The binder covers a face of β-sheet on an MpsC domain-containing protein of the Na+-translocating membrane potential-generating system from Actinomycetota. Valines and leucines fill the middle of this surface, with serines to one side and an acidic, proline-containing loop at its rim. The binder, a 91-residue miniprotein, meets it mainly through its first helix and second strand.

Target sequence: MRITRAQRNSVAEKVTSLERSFYGRGPRNVKVSVSDDDPISLVVLSIDSLTVADAVLHERGHSDAVLRHHEALHEATRQDFLDAIEEIVGSPVSAYLAQVHPTTGYAVRVFVFSDLGDFDADPPSQV

Starting binder: GKREVRQKMKLYVNGELQLAMNFKLEVPEDEESPEEVFKKLSKSFAKNFKRLFGDEDDDDDDVEDDDDTLTLKFKGDDGKKYKIKITLERN

Folding the sequences together gives this model.
Amino acid sequence: MRITRAQRNSVAEKVTSLERSFYGRGPRNVKVSVSDDDPISLVVLSIDSLTVADAVLHERGHSDAVLRHHEALHEATRQDFLDAIEEIVGSPVSAYLAQVHPTTGYAVRVFVFSDLGDFDADPPSQV
Amino acid sequence: GKREVRQKMKLYVNGELQLAMNFKLEVPEDEESPEEVFKKLSKSFAKNFKRLFGDEDDDDDDVEDDDDTLTLKFKGDDGKKYKIKITLERN
């Protein structure tokens, strides 16, 4: 399987749109990288993904609340992101994980398209 | 049966932790070992993250790996020092 530049661009646009729909604002920028090796993986980096409320909570020592909120939001929207990515790429996703980092405002999503095994994201460790 | 194996990934920029991700693997016991799957997946992730943050033409990487750890250090296109550390946790 091979993921084209046009597909990578479509992923970036779709993730921007979904973040806008679910979080009320889109990221400032979205970067996409693909590994051609087995397993094939797609990493999506959203830059400036935190809301004003997230930033206030983080600045006042409540980063755990930001992490838990976004973890719940990722779980609640998991299928929407999976469906969109699978439609663009044309292959089933075997693993999906997502994480935000409150200090930088980055959000990272990883999609794996491999039959190496079943795997899933665990809750993040405290940072 | 199957075996559950956990991986942790951490990204540091100028020595400060920026991202931490955890994921679990369910691996058939009579196929590839957890270490073999880890090596493939961790290399795939490290390449992707380097492409996202690193200089496109910079081959000045510092890679250290063994059966349960991969560490990649590189200079980003922003001039900052990046480190990716991925560890395999066994149950």

All structures and outcomes here are computed, and none has been checked by experiment. Each mutant is made from, and compared with, the best design so far, called the parent sequence.

## Ser44Met

Should Ser44Met be made, predicted recognition of the target improves. On the binder's helix, Ser44 hydrogen-bonds to the target's Ser35, Ser41 and Pro39 backbone. Methionine gives up these bonds to lie against the target's Pro39, Ser41 and Val112, which suggests that nonpolar contact is worth more here than a hydroxyl that water can satisfy equally well. The substitution is carried forward.

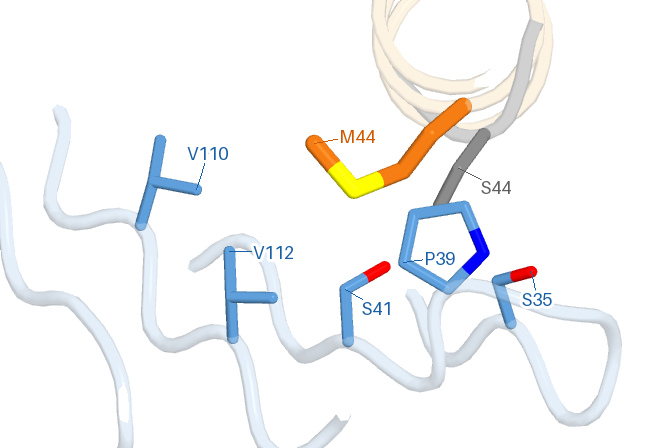
Ser44Met near target Pro39, Ser41 and Val112, with the old side chain gray, the new one orange and target residues blue. In every panel, a dashed line is a polar contact in that particular model; a bond that most other predictions lack is treated as absent in the text.

## Met21Leu and Asn48His

The predicted effect of Met21Leu with Asn48His is favorable for binding. On the binder's strand, Leu21 keeps methionine's contacts with target Gln99 and Val108 and adds Leu97. On the helix, His48 preserves asparagine's side-chain hydrogen bonds to target Ser33 and Ser41, while its ring extends the packing to Val34, Ser35, Ser41 and Leu42. Either change could account for the gain, and both are kept.

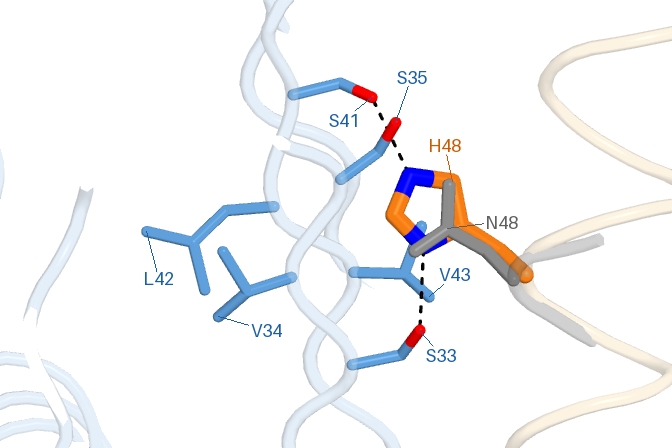
Asn48His beside target Ser33, Val34, Ser35, Ser41, Leu42 and Val43.

## Leu19Phe and His48Asn

The mutant carrying Leu19Phe and His48Asn is predicted to bind far less tightly than the parent sequence. The binder's Phe19 retains leucine's contact with target Val108 and adds His101, but packing at binder position 48 shrinks back to target Ser33 and Val43. Losing the histidine ring is a plausible cause, although the bulkier strand residue may share the blame.

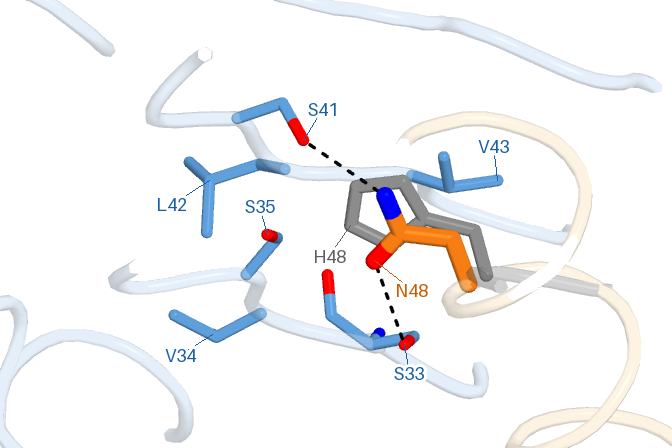
His48Asn beside target Ser33, Ser41 and Val43.

## Lys24Glu

Should Lys24Glu be introduced, recognition is expected to deteriorate. Lys24, on the binder's strand, only grazes target Asp120, Ala121 and Pro123, and glutamate makes no lasting contact. The contacts explain little, though replacing a positive charge with a negative one near an aspartate may be unfavorable.

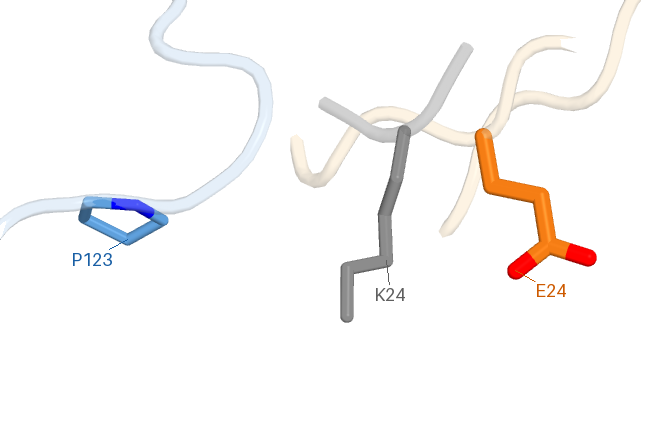
Lys24Glu near target Pro123.

## Lys24Gln and Phe53Ile

For Lys24Gln with Phe53Ile, the computed effect on binding is unfavorable. The binder's Phe53 rests on target Leu45, whereas neither new residue holds a steady contact. The binder shifts, losing a backbone hydrogen bond to target Thr104 and packing against Pro39 and Leu116. Isoleucine's shorter reach and the missing lysine charge could each contribute.

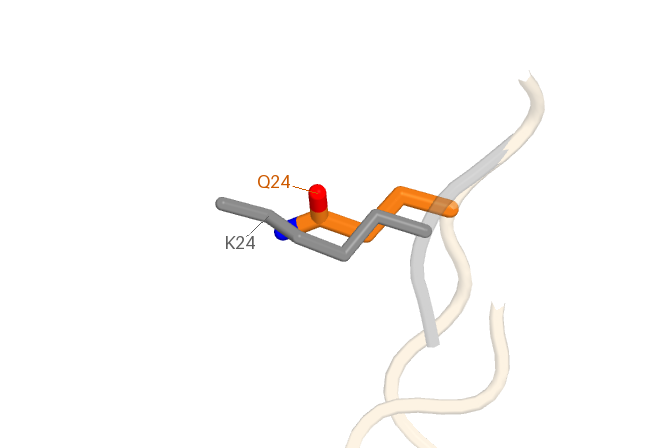
Lys24Gln, with the old binder laid onto the new pose and no target residue close enough to draw.

## Leu41Met and His48Tyr

With Leu41Met and His48Tyr, the modelled complex is far weaker than that of the parent sequence. Beforehand, the binder's Leu41 touches target Leu116, and its His48 bridges target Ser33 and Ser41. The mutant cannot be placed reliably, so its contacts are unknown. Tyrosine may be too long to bridge the serines, but its effect is not isolated.

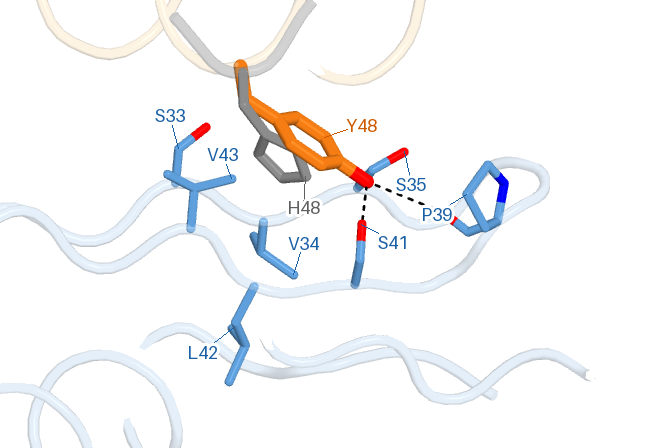
His48Tyr with target Ser33, Pro39, Ser41 and their neighbors.

## Gln18Leu, Phe23Leu and Glu26Asn

Should Gln18Leu, Phe23Leu and Glu26Asn be combined, predicted recognition continues essentially unaltered. All lie on the binder's second strand, and the pose shifts. Leu18 trades glutamine's contacts with target His101 and Thr104 for packing against His101 and Tyr106. Binder residue 23 moves from target Leu97 to Phe119, and the binder's Asn26 turns a glancing contact with target Asp118 into a hydrogen bond. Gains and losses apparently cancel, and the parent sequence stays.

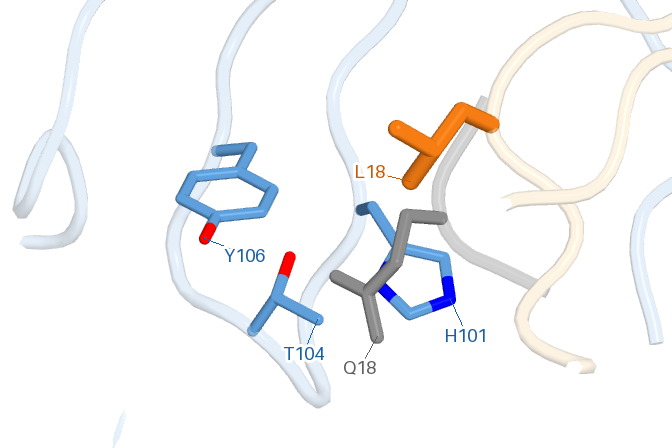
Gln18Leu near target His101, Thr104 and Tyr106, with the old binder laid onto the new pose.

## His48Gly and Arg51Lys

The predicted effect of His48Gly with Arg51Lys is strongly unfavorable for binding. Glycine offers only a backbone hydrogen bond to target Ser33 in place of histidine's side-chain bonds and packing. The binder's Lys51 keeps arginine's bond to the backbone of target Val34 and adds a salt bridge to Asp36, so the missing ring is the likelier cause. Glycine may also loosen the helix.

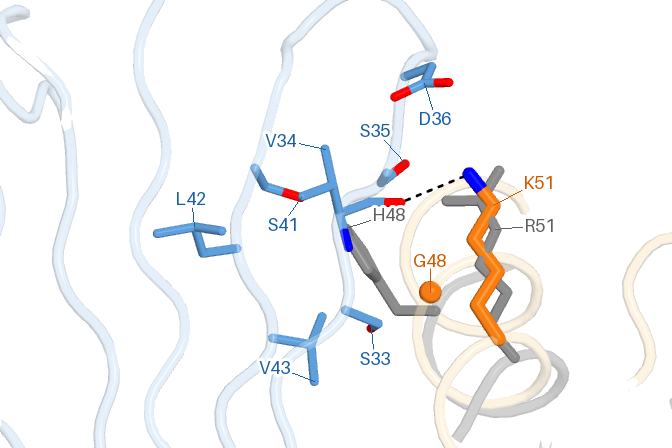
His48Gly and Arg51Lys near target Ser33, Val34, Asp36 and Ser41.

## Asn22Pro and His48Asn

The mutant with Asn22Pro and His48Asn is expected to bind far less tightly than the parent sequence. The backbone of the binder's Asn22 normally hydrogen-bonds to target Gln99, but no dependable arrangement emerges for the mutant. Proline lacks an amide hydrogen and fits strands poorly, which may compound the reduced packing of asparagine on the helix.

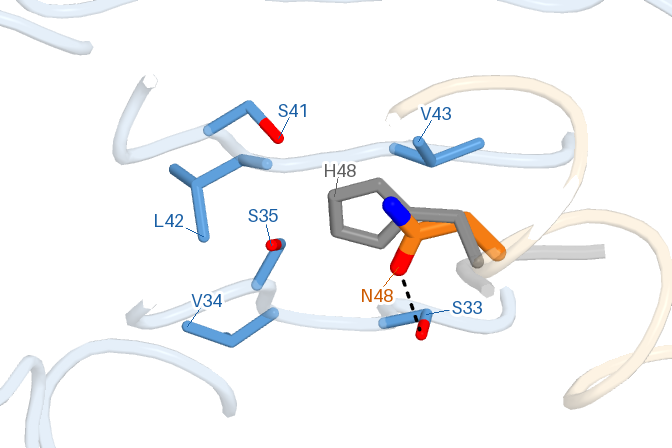
His48Asn with target Ser33, Ser35, Ser41 and Val43.

## Leu19Gly

Should Leu19Gly be made, predicted recognition deteriorates sharply. The binder's Leu19 sits against target Val108, whereas glycine merely brushes His101 and Val127. The binder's Phe49 also loses its hold on that valine, and a backbone bond to target Thr104 disappears. This lone substitution shows that the side chain matters, probably both for covering nonpolar surface and for steadying the strand.

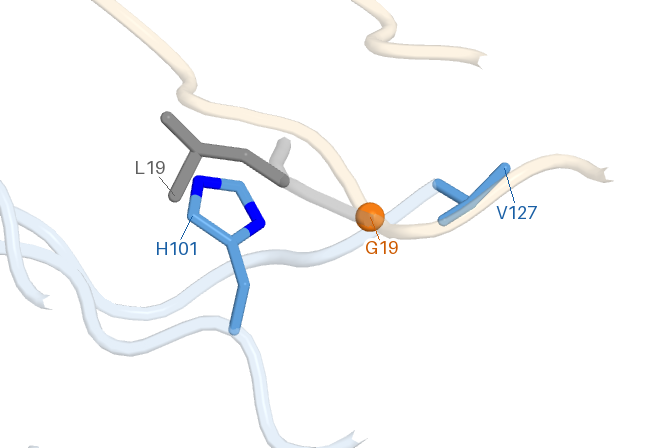
Leu19Gly near target His101 and Val127, with the old binder laid onto the new pose.

## Glu26Ser

The computed effect of Glu26Ser is neutral for binding. The binder's Glu26 only skims target Asp118, Phe119 and Asp120, and serine makes no persistent contact. There seems to be little to lose at this end of the strand, and the substitution is not kept.

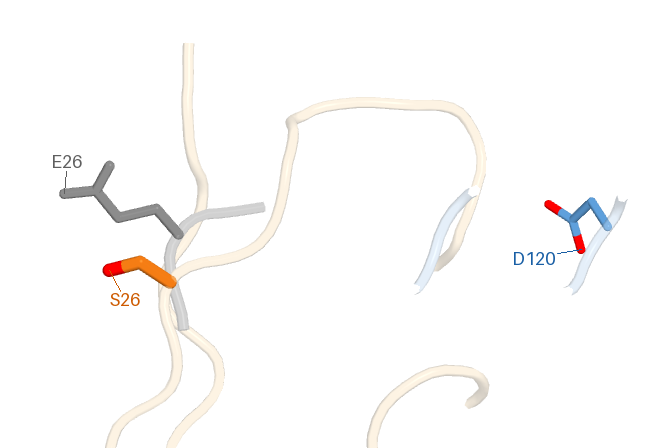
Glu26Ser near target Asp120.

## Leu17Thr, Phe23Leu and His48Arg

With Leu17Thr, Phe23Leu and His48Arg, the complex is predicted to be much weaker. In the parent sequence, Leu17 lightly touches target His101, Phe23 lies on target Leu97, and His48 spans the target's serines. The mutant has no trustworthy pose. Long, charged arginine is plausibly a poor replacement for a compact ring, though the strand changes may contribute.

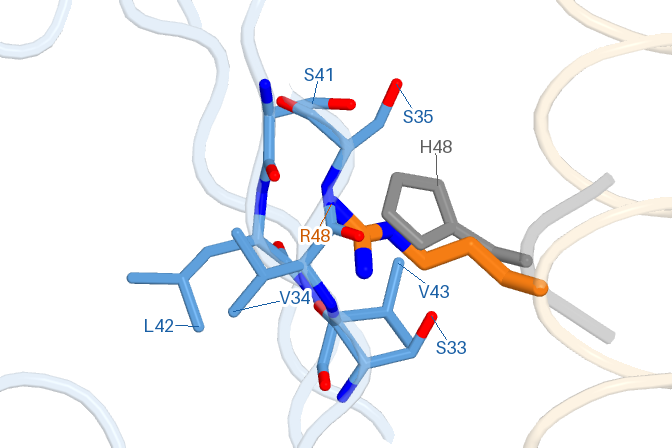
His48Arg near target Ser33, Ser41 and Val43, with the mutant laid onto the earlier design's pose.

## Lys47Leu

Should Lys47Leu be introduced, recognition is expected to stay about the same. On the binder's helix, Lys47 forms a salt bridge with target Asp37, while leucine scarcely reaches Ser35. The bridge appears dispensable, as ion pairs at an interface's edge often are. The parent sequence is retained.

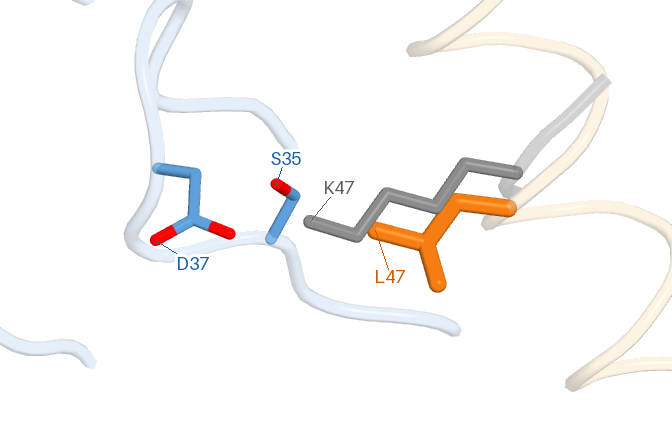
Lys47Leu near target Ser35 and Asp37.

## Leu52Ile

For Leu52Ile, the predicted effect on binding is neutral. Both isomers pack from the helix against target Lys31 and Ser33. Isoleucine adds target Leu45, while the binder's Phe49 loses target Val108. The site seems to accept either branching pattern, and leucine stays.

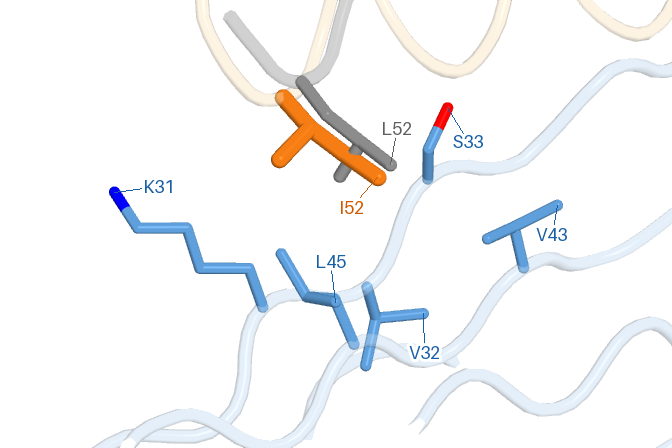
Leu52Ile near target Lys31, Ser33 and Leu45.

## Leu17Asn, Leu25Met and Leu52Arg

The mutant bearing Leu17Asn, Leu25Met and Leu52Arg is predicted to bind far less tightly than the parent sequence. The original leucines respectively graze target His101, rest on Phe119, and lie against Lys31 and Ser33. No reliable pose shows what replaces these contacts. Repulsion between the binder's Arg52 and target Lys31 is one possible explanation.

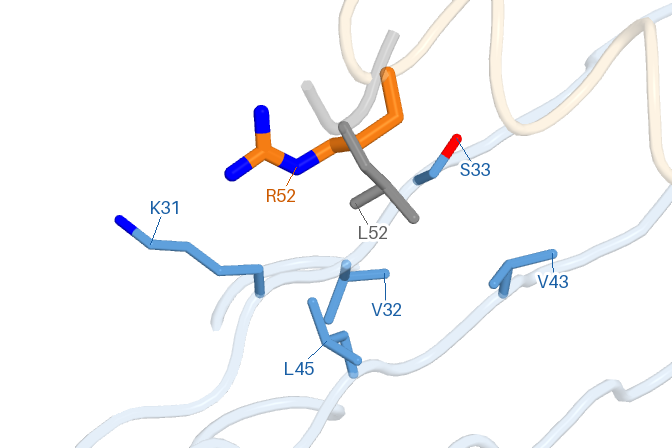
Leu52Arg with target Lys31, Ser33, Val43 and Leu45.

## Val13Arg, Leu41Tyr and Met44Ala

Should Val13Arg, Leu41Tyr and Met44Ala be made together, predicted recognition improves. Binder residue 41 leaves target Leu116 and, as tyrosine, covers Pro39 and Val112. The binder's Ala44, a helical turn away, keeps only Pro39 of methionine's target partners, so the large and small side chains may complement each other.

Binder residue 13 has no steady contact before or after. The pose shifts, bringing the binder's Phe23 onto target Val110 and its Leu52 onto target Val43. No substitution can be credited alone, and all three are carried forward.

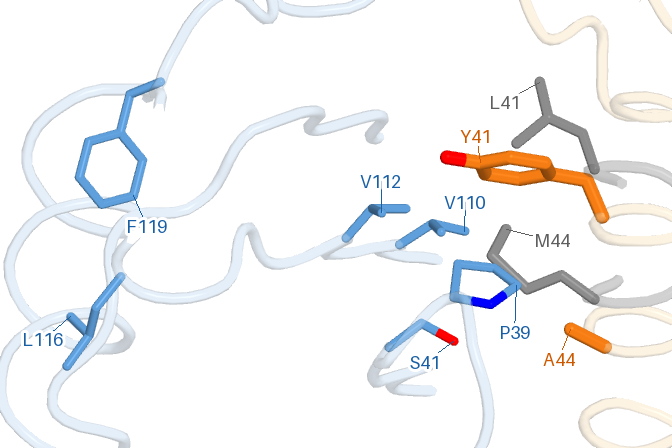
Met44Ala and Leu41Tyr near target Pro39, Ser41, Val112 and Leu116.

## Gln18Ala and Glu26Ile

The computed effect of Gln18Ala with Glu26Ile is unfavorable for binding. The binder's Ala18 loses glutamine's packing against target Thr104, but keeps the backbone bond there and adds one to His101. Binder residue 26, previously free of steady contact, now just reaches target Gly117 and Asp118. The binder's Phe23 slips off target Val110, which may matter, but the contacts give no clear cause.

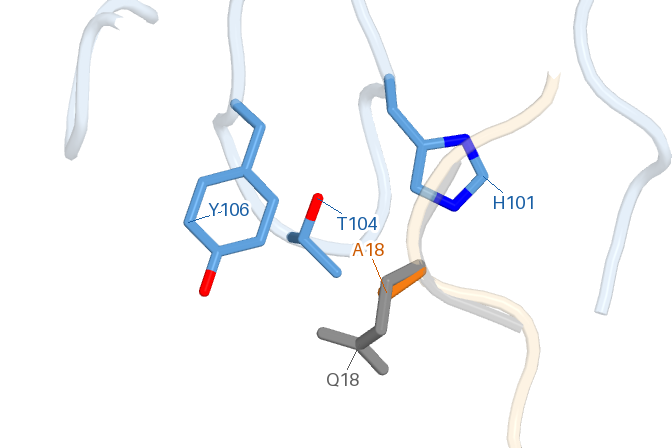
Gln18Ala near target His101, Thr104 and Tyr106, with the old binder laid onto the new pose.

## Leu17Glu and Gln18Ala

The mutant with Leu17Glu and Gln18Ala is expected to bind about as tightly as the parent sequence. Alanine again gives up packing against target Thr104 while bonding through its backbone. The binder's Glu17 replaces a faint contact with that threonine by a hydrogen bond to target His101, and its Arg13 bonds to target Tyr106. These gains may offset the lost packing, and neither substitution is kept.

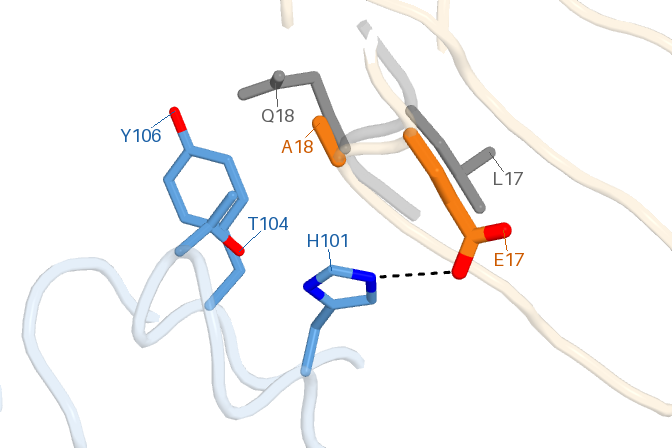
Gln18Ala and Leu17Glu near target His101, Thr104 and Tyr106.

## Gln18Ala, Ala44Met and Phe49Met

Should Gln18Ala, Ala44Met and Phe49Met be combined, predicted recognition is little changed. In a shifted pose, the binder's Ala18 keeps its backbone bond to target Thr104, and its Met44 regains target Ser41 and Val112. The binder's Met49 hardly meets target Val43, whereas phenylalanine covers both Val43 and Val108. Packing gained at one helix position may balance that lost at another, and the parent sequence stands.

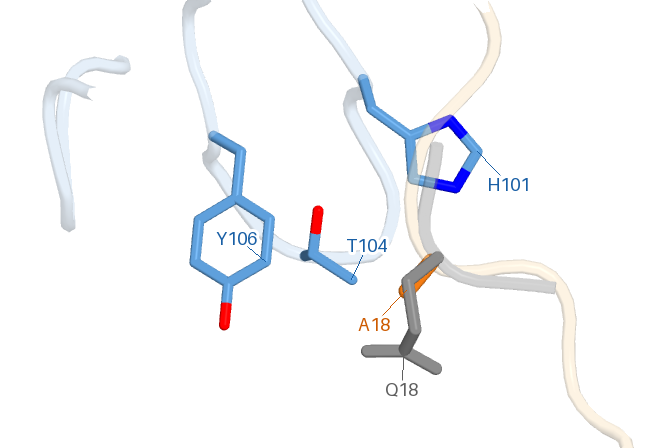
Gln18Ala beside target His101, Thr104 and Tyr106.

## The final design and what the target favors

The best design is the Val13Arg, Leu41Tyr and Met44Ala mutant, which also inherits Met21Leu and Asn48His. Its interface is modelled with confidence, and its predicted binding is far better than that of the starting binder.

Final binder: GKREVRQKMKLYRNGELQLALNFKLEVPEDEESPEEVFKKYSKAFAKHFKRLFGDEDDDDDDVEDDDDTLTLKFKGDDGKKYKIKITLERN

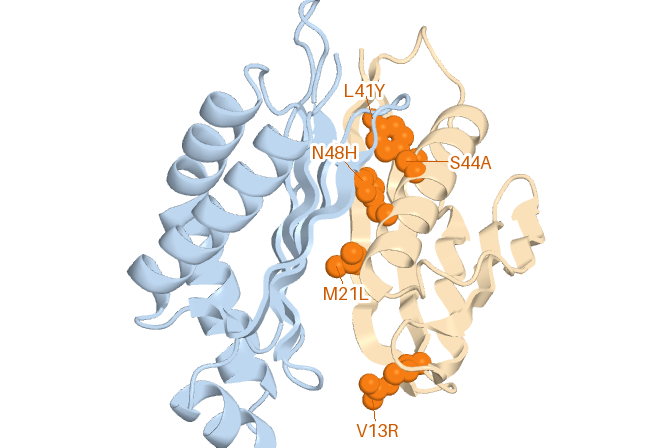
The final complex, with the target pale blue, the binder pale orange and side chains that differ from the start shown as orange spheres.

The predictions favor a helix and strand that together cover the target's nonpolar sheet. On the binder's strand, the hydrophobic Leu19, Leu21 and Phe23 lie over target Leu97, Tyr106, Val108 and Val110. On its helix, Phe45, Phe49, Leu52 and Phe53 extend that cover to target Val43 and Leu45, with isoleucine tolerated at binder position 52. Near target Pro39 and Val112, the favored arrangement pairs the binder's Tyr41 with a nonpolar residue at 44.

At binder position 48, the predictions favor histidine, which combines hydrogen bonds to target Ser33 and Ser41 with broad packing. Every mutant that replaces it fares far worse, although each also carries another change. The binder's Glu26 and Lys47 can each be exchanged with little effect.

The predictions argue against removing the side chain at binder position 19 or reversing the charge at 24. Less certainly, since these changes are seen only in combination, they also disfavor proline at 22, arginine at 52 and loss of the aromatic ring at 53.